The target is a phage tail assembly protein from Comamonadaceae.

Target sequence: MSVKGITITGTLKQGVEVAGVLHRDFEMRLPTLGDNIDAVDQVGGHNGVAVNAALMARQLVRLGTLEPKQITYDLLCSMHPSDYNQLDAASGELEKKRQAAIAAAPNSSASATDSSKPV

Starting nanobody, numbered sequentially along the chain: DVQLVESGGGLVQPGGSLRLSCAASESIFRLLIMAWYRQGPGEQRELVAVIFPGGDTAYADSVKGRFTISRDNAKNMVYLLMSNLRPEDTAVYYCNRLNGGPWGQGTQVTVSS

In silico complex, binder last:
């Protein structure tokens, strides 16, 4: 069992329309430290909402039929606030999935001092 | 808000060409998804073309193959090259951030013989 490949999927209530095509179905992956650094470099660190939008744009591996490189910070800025909140909530559920996966892994031990190596 | 100035419109015969320009005064222009919209007489404003920060484009079906959107991030400029113009392309053309507002005054394109 690994945290690799953990994602969450959903469908935006409003969606984003680009050239007559409405994009609603999404898949979001776990962030890396590199994603966060790149988000801050892109938009500056002064606005937490902007950083979070830039971060989530990097975490979205799919939104409708858009090419991955079209899922940008400014695309998320164009969303209805309820869609943004839905993505933000999905990010929180994704972290819960990560924590659950770690707790269920055969060698996962919350106690680093446990030398018995239970599984 | 992005401040936008559209220019390049005019009167042209069917089959002609025009190049519209949009000057943006926004420091984060390179991050913005930019678009051209148009509004014909008595019609609602419609999206015509979109250009992403990385250069990817998308077009409304009515203009595919005839219009080309482009950008110059160094100059904060967006362009719309319109070819093979038809009377139904007559409209005020606006540029804006995708799904943005407020709107500028636009530039009038009139296609008539």

All structures and outcomes here come from computation, so every statement about binding is a prediction from a modelled interface and not a measurement.

## Round 1: F52S

The mutation F52S, in the nanobody's CDR2, makes the modelled interface deteriorate sharply. In the starting design, F52 rests against V18, on a target strand, and Q70, on a target helix. With serine there, the nanobody can no longer be placed reliably on the target. A phenyl ring can cover both a valine and the aliphatic part of a glutamine, whereas serine is short and polar, so lost nonpolar packing is the likely cause. The starting design remains the template, the best design so far and the one on which the next mutation is made.

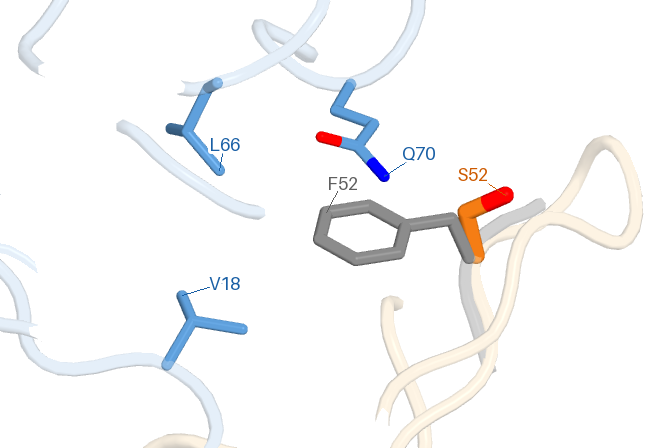
F52S laid onto the earlier design's pose, with the old side chain in gray, the new one in orange and target residues V18, L66 and Q70 in blue. Only one of the repeated predictions is pictured each time, with dashes for its possible hydrogen bonds; the text counts only contacts that most of the models share.

## Round 2: L32N

Predicted affinity falls steeply with L32N in CDR1. The template's leucine lies against the target's D74, and the asparagine variant has no dependable binding pose. An amide could in principle hydrogen bond to an aspartate, but nothing here shows it doing so. The position may depend more on how leucine's shape fits beside D74, and the leucine stays.

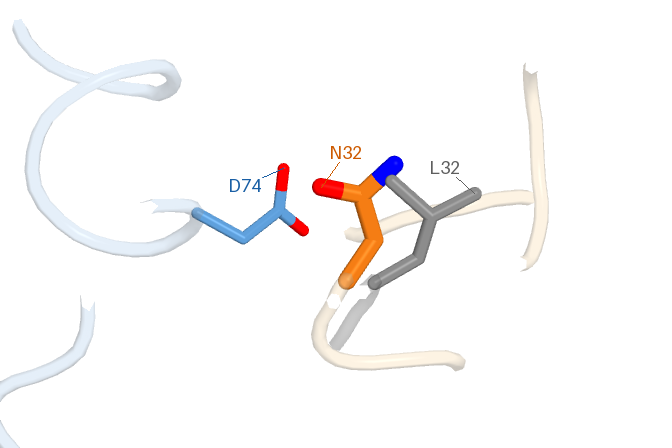
L32N superimposed on the earlier design's pose, next to target residue D74.

## Round 3: F52Q

F52Q is expected to reduce affinity greatly. It removes the ring that covers target residues V18 and Q70, and the model again fails to settle on a pose. Glutamine reaches farther than serine, yet it is flexible and polar and has no broad hydrophobic face. Taken together, the two substitutions suggest that reach alone cannot replace an aromatic surface here. The template is unchanged.

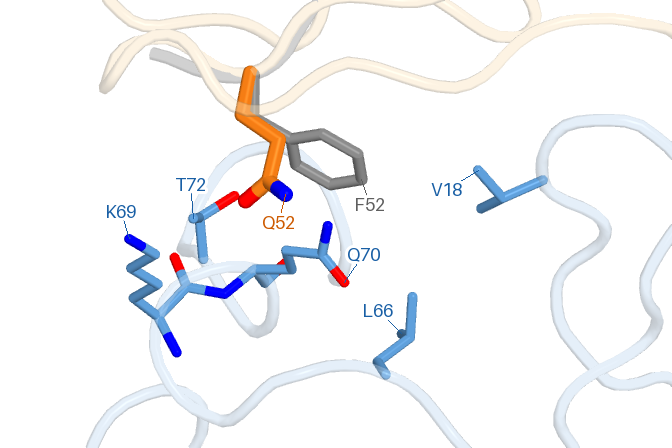
F52Q laid onto the earlier design's pose, among target residues V18, L66, K69, Q70 and T72.

## Round 4: L31V

With L31V in CDR1, predicted affinity is lower. L31 leans on Q42 in a target helix, while the valine variant's placement is too uncertain for its contacts to be described. Valine keeps the hydrophobic character but is a carbon shorter and branches closer to the backbone, so it may not reach Q42 as well. L31 is retained.

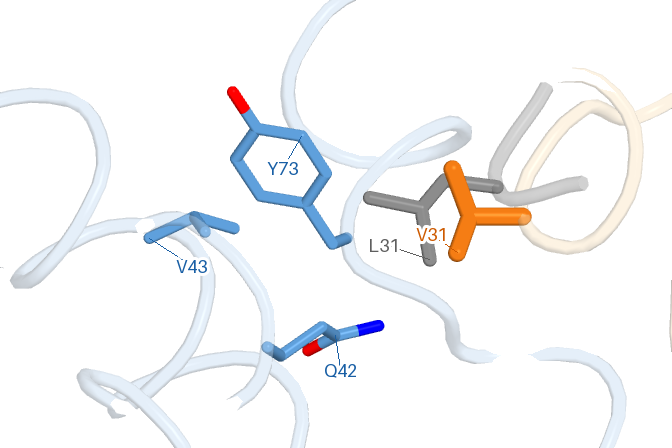
L31V shown with target residues Q42, V43 and Y73.

## Round 5: F52W

The modelled interface improves with F52W. Tryptophan keeps phenylalanine's contacts with target residues V18 and Q70, extends to L66 in a target loop, and forms a hydrogen bond to the backbone of Q70. Its larger ring system offers more surface to the hydrophobic side chains, and its NH is a donor that phenylalanine lacks. Either feature could account for the gain, and this mutation does not separate them. The preference for a large aromatic residue also fits the losses with serine and glutamine. The W52 design becomes the template.

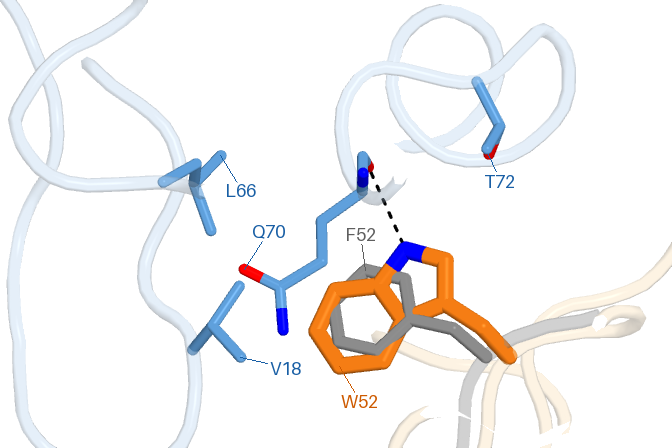
F52W shown with target residues V18, L66, Q70 and T72.

## Round 6: L32Y

The predicted effect of L32Y is negative. Tyrosine sits against the target's D74 just as leucine does and gains no new partner, so the contacts do not explain the decline. Since both the polar asparagine and this bulky aromatic residue fare worse, a medium-sized aliphatic side chain may simply fit best. The template keeps L32.

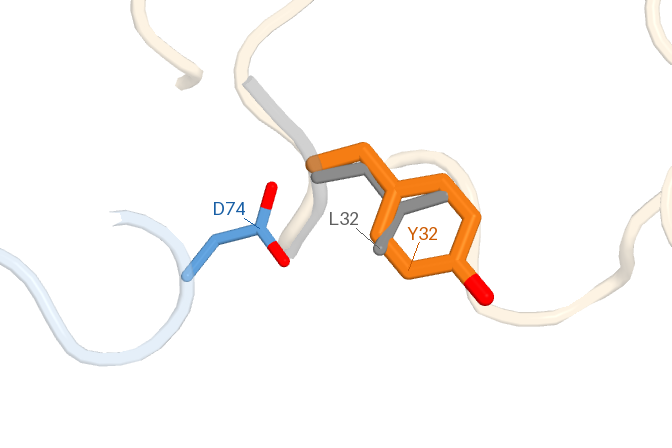
L32Y beside target residue D74.

## Round 7: D56K

Predicted affinity is much lower after D56K in CDR2. The template's aspartate lies against target residues K69 and Q70 and makes a salt bridge with K69. The lysine variant yields no trustworthy pose. Reversing the charge puts a long, positive side chain near the target's own lysine, which plausibly turns attraction into repulsion. This does not show how much the salt bridge itself is worth, because removing a charge and reversing it are different changes. D56 stays.

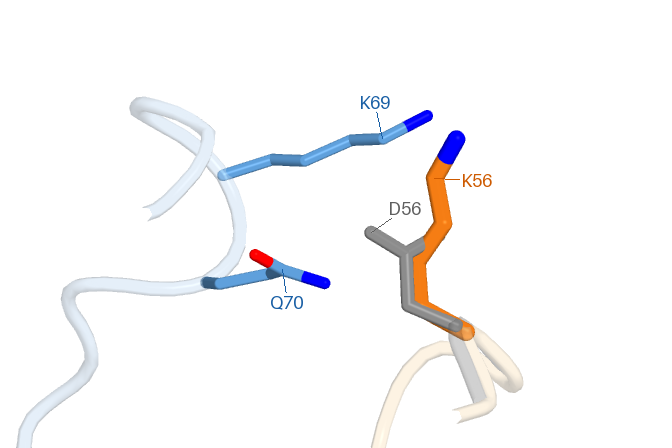
D56K superimposed on the earlier design's pose, near target residues K69 and Q70.

## Round 8: L31G

L31G causes a large deterioration in the modelled interface. In the current template, L31 touches the target's Y73 as well as Q42. Glycine has no side chain to offer either one, and the predicted placement of the nanobody becomes unreliable. It may also loosen the CDR1 backbone. The loss is greater than with valine, which is consistent with a need for side-chain bulk, although the two were made on different templates. The mutation is dropped.

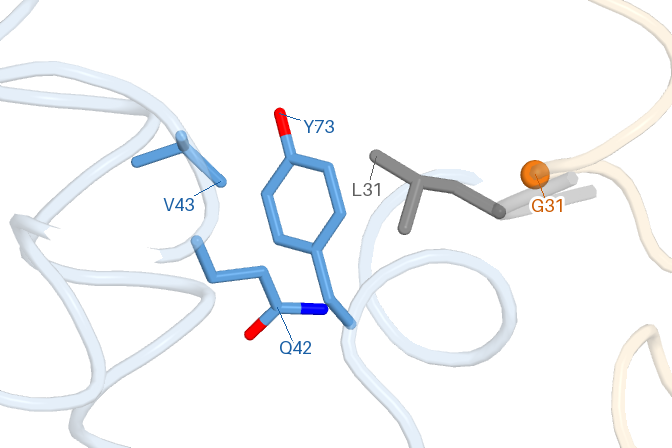
L31G shown with target residues Q42, V43 and Y73.

## Round 9: I33R

I33R, in CDR1, has a strongly negative predicted effect. I33 hydrogen bonds through its backbone to the target's D74 and nestles against D74 and L75. With arginine, no convincing pose emerges. The nearby aspartate might look like a partner for a positive charge, but the nanobody's R97 already forms a salt bridge with it. A long, charged side chain probably fits poorly against L75 and may displace the backbone hydrogen bond too. Isoleucine is kept.

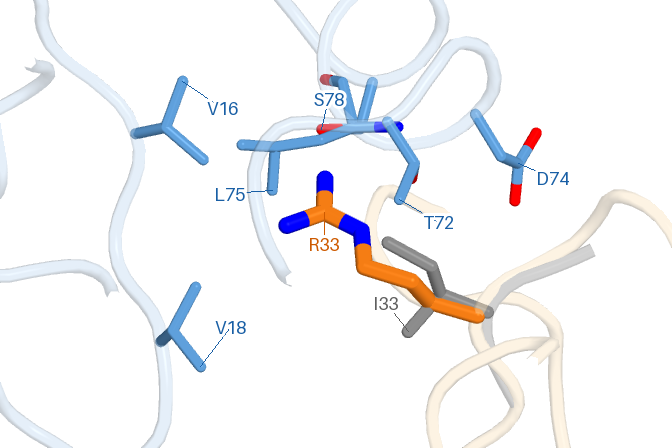
I33R laid onto the earlier design's pose, among target residues V16, V18, T72, D74, L75 and S78.

## Round 10: A58P

A58P, in CDR2, is expected to reduce affinity. Alanine only grazes the target's A19, and proline makes a similarly faint contact with Q70 instead. Elsewhere, the nanobody's R30 and N99 gain hydrogen bonds to the target backbone, at Q42 and E17 respectively. The variant does worse despite them, so the contacts leave the result unexplained. Proline restricts the backbone and removes its NH, which could distort this part of CDR2. The template retains A58.

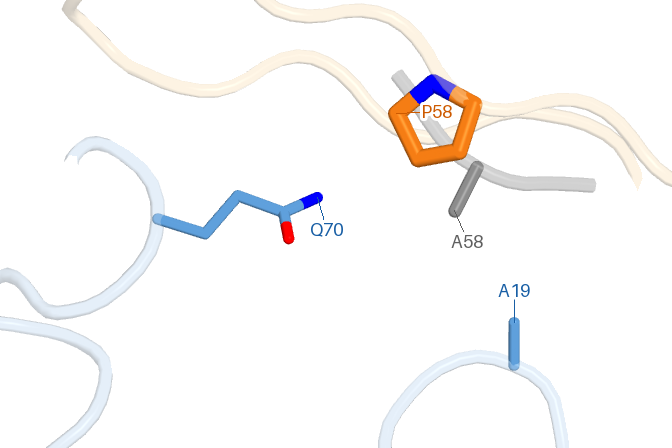
A58P shown with target residues A19 and Q70.

## Round 11: D56N

With D56N, predicted affinity drops sharply. Asparagine is close to aspartate in size and shape but is neutral, so it cannot keep the salt bridge to the target's K69. The variant has no well-defined pose to show what becomes of the packing against K69 and Q70. The missing charge is one candidate explanation, but the amide also brings a hydrogen bond donor that may suit these neighbours poorly. This round cannot distinguish the two, and D56 remains.

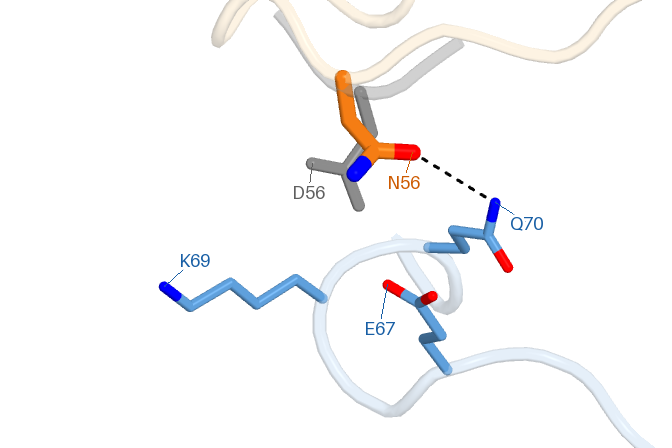
D56N shown with target residues E67, K69 and Q70.

## Round 12: R30K

R30K in CDR1 leaves predicted affinity about the same. Arginine merely brushes the target's Q42, and lysine makes no lasting contact with the target. Position 30 appears to lie at the edge of the interface, where exchanging one long, positive side chain for another costs little. With no gain to carry forward, the template keeps R30.

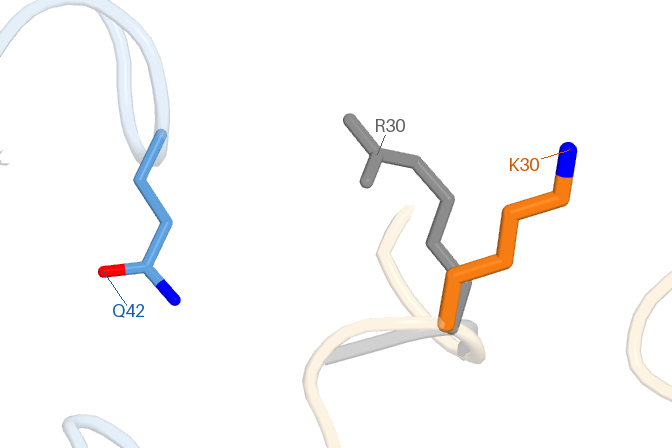
R30K near target residue Q42.

## Round 13: L98K

The modelled interface deteriorates severely with L98K in CDR3. L98 makes only light contact with target residues E17, V18, L75 and S78, yet replacing it with lysine leaves the binding pose unresolved. Although E17 offers an opposite charge, V18 and L75 make the surroundings substantially hydrophobic, and burying an ammonium group there is probably costly. A residue with light contacts can still occupy a space with strict chemical requirements. The lysine is not carried forward.

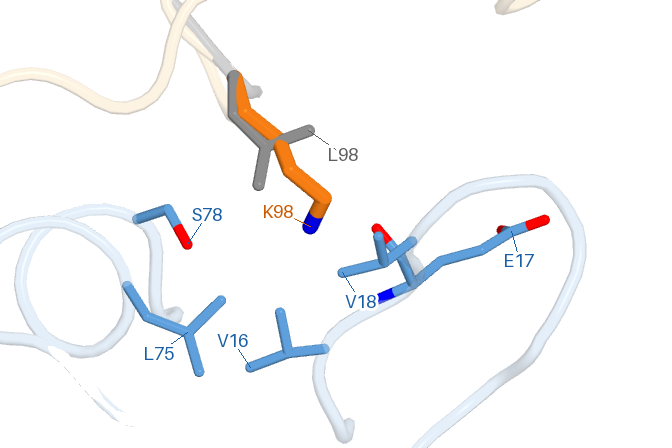
L98K superimposed on the earlier design's pose, among target residues V16, E17, V18, L75 and S78.

## Round 14: D56S

Predicted affinity is essentially unchanged by D56S. Serine still lies against the target's Q70, but both the packing and the salt bridge with K69 are gone. The salt bridge is therefore dispensable in this model, and loss of charge alone cannot account for the result with asparagine. Perhaps the site accepts either a small hydroxyl group or a carboxylate that complements K69, while an amide or a positive charge is a poor match. The contacts do not settle why asparagine fares so much worse than serine. The template continues with D56.

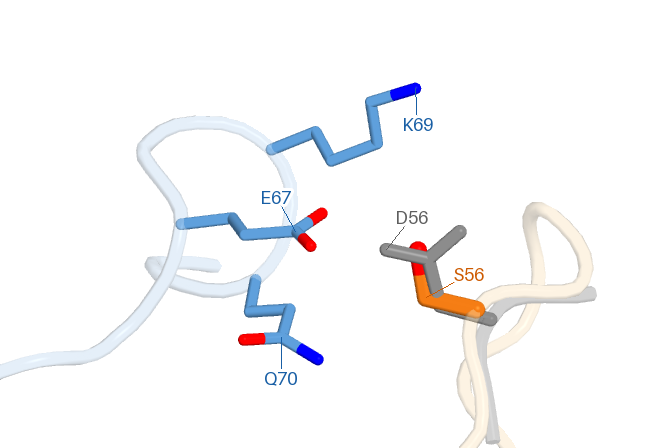
D56S shown with target residues E67, K69 and Q70.

## Round 15: L98F

L98F is expected to enhance affinity greatly. Where leucine only skims target residues E17, V18, L75 and S78, phenylalanine packs against V16, V18 and S78. The ring appears to fill a loosely occupied space between the target strand bearing the two valines and the helix bearing S78. This agrees with the lysine result, since a mostly nonpolar site should reward more hydrophobic surface and penalize a charge. F98 joins W52 in the template.

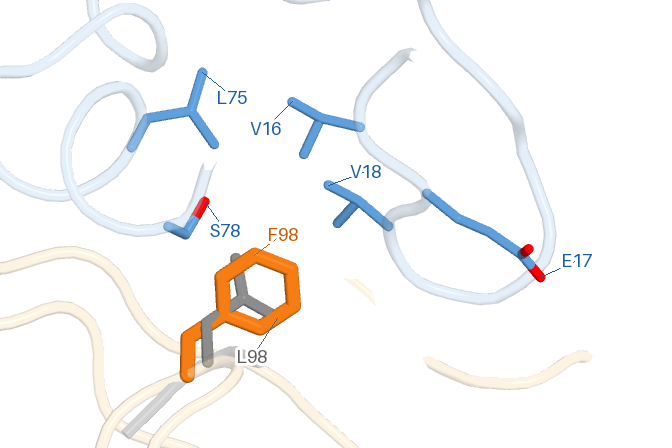
L98F shown with target residues V16, E17, V18, L75 and S78.

## Round 16: A58I

The predicted effect of A58I is roughly neutral. In the current template, alanine lightly touches target residues V18 and A19, whereas isoleucine settles against V18. At the same time, the nanobody's W52 loses its packing against V18 and L66. The two side chains seem to compete for the same patch, so the new contact may only offset what is displaced. A58 is kept.

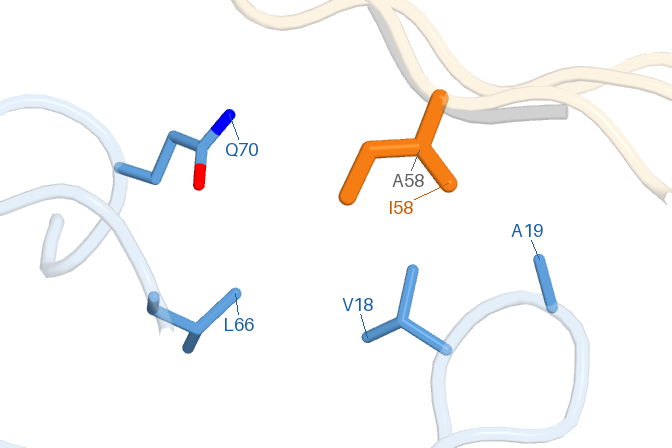
A58I shown with target residues V18, A19, L66 and Q70.

## The final design and the target's preferences

The best design carries F52W and L98F. Its predicted affinity is much higher than that of the starting nanobody, and its interface is modelled with confidence.

Final sequence: DVQLVESGGGLVQPGGSLRLSCAASESIFRLLIMAWYRQGPGEQRELVAVIWPGGDTAYADSVKGRFTISRDNAKNMVYLLMSNLRPEDTAVYYCNRFNGGPWGQGTQVTVSS

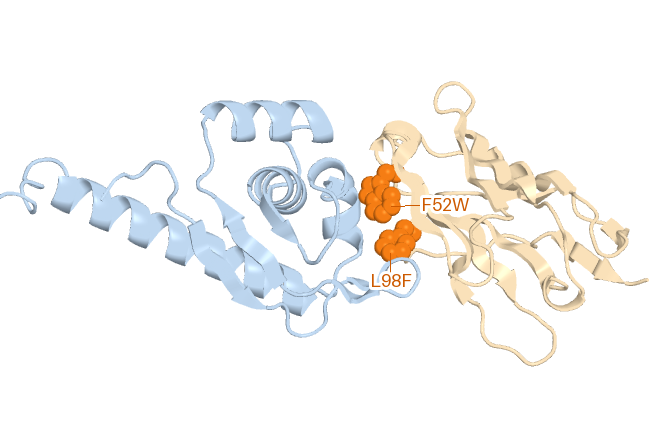
The whole final complex, with the target in pale blue, the nanobody in pale orange and the side chains that differ from the start as orange spheres.

The predictions favor large aromatic side chains at nanobody positions 52 and 98, both of which pack against the target's V18. W52 also covers target residues L66, Q70 and T72 and hydrogen bonds to the Q70 backbone. F98, which brings the larger predicted gain, reaches the target's V16 and S78.

In CDR1, the predictions favor keeping the aliphatic residues: L31 against the target's Q42, L32 against D74, and I33 against D74 and L75, with its backbone hydrogen bond to D74. At position 56, facing the target's K69 and Q70, aspartate and serine do about equally well. The nanobody's R97 forms a salt bridge with D74, N99 lies against S78, and framework residue L47 meets A19, but none of these is mutated here, so their importance is untested.

The changes to avoid, by these predictions, are small or flexible polar residues at 52, shorter side chains at 31, asparagine or tyrosine at 32, a positive charge at 33, 56 or 98, asparagine at 56, and proline at 58. Lysine at 30 and isoleucine at 58 are tolerated without benefit. Added hydrophobic bulk is favored where it appears to fill open space around the target's V16, V18 and L66 without displacing packing that is already there.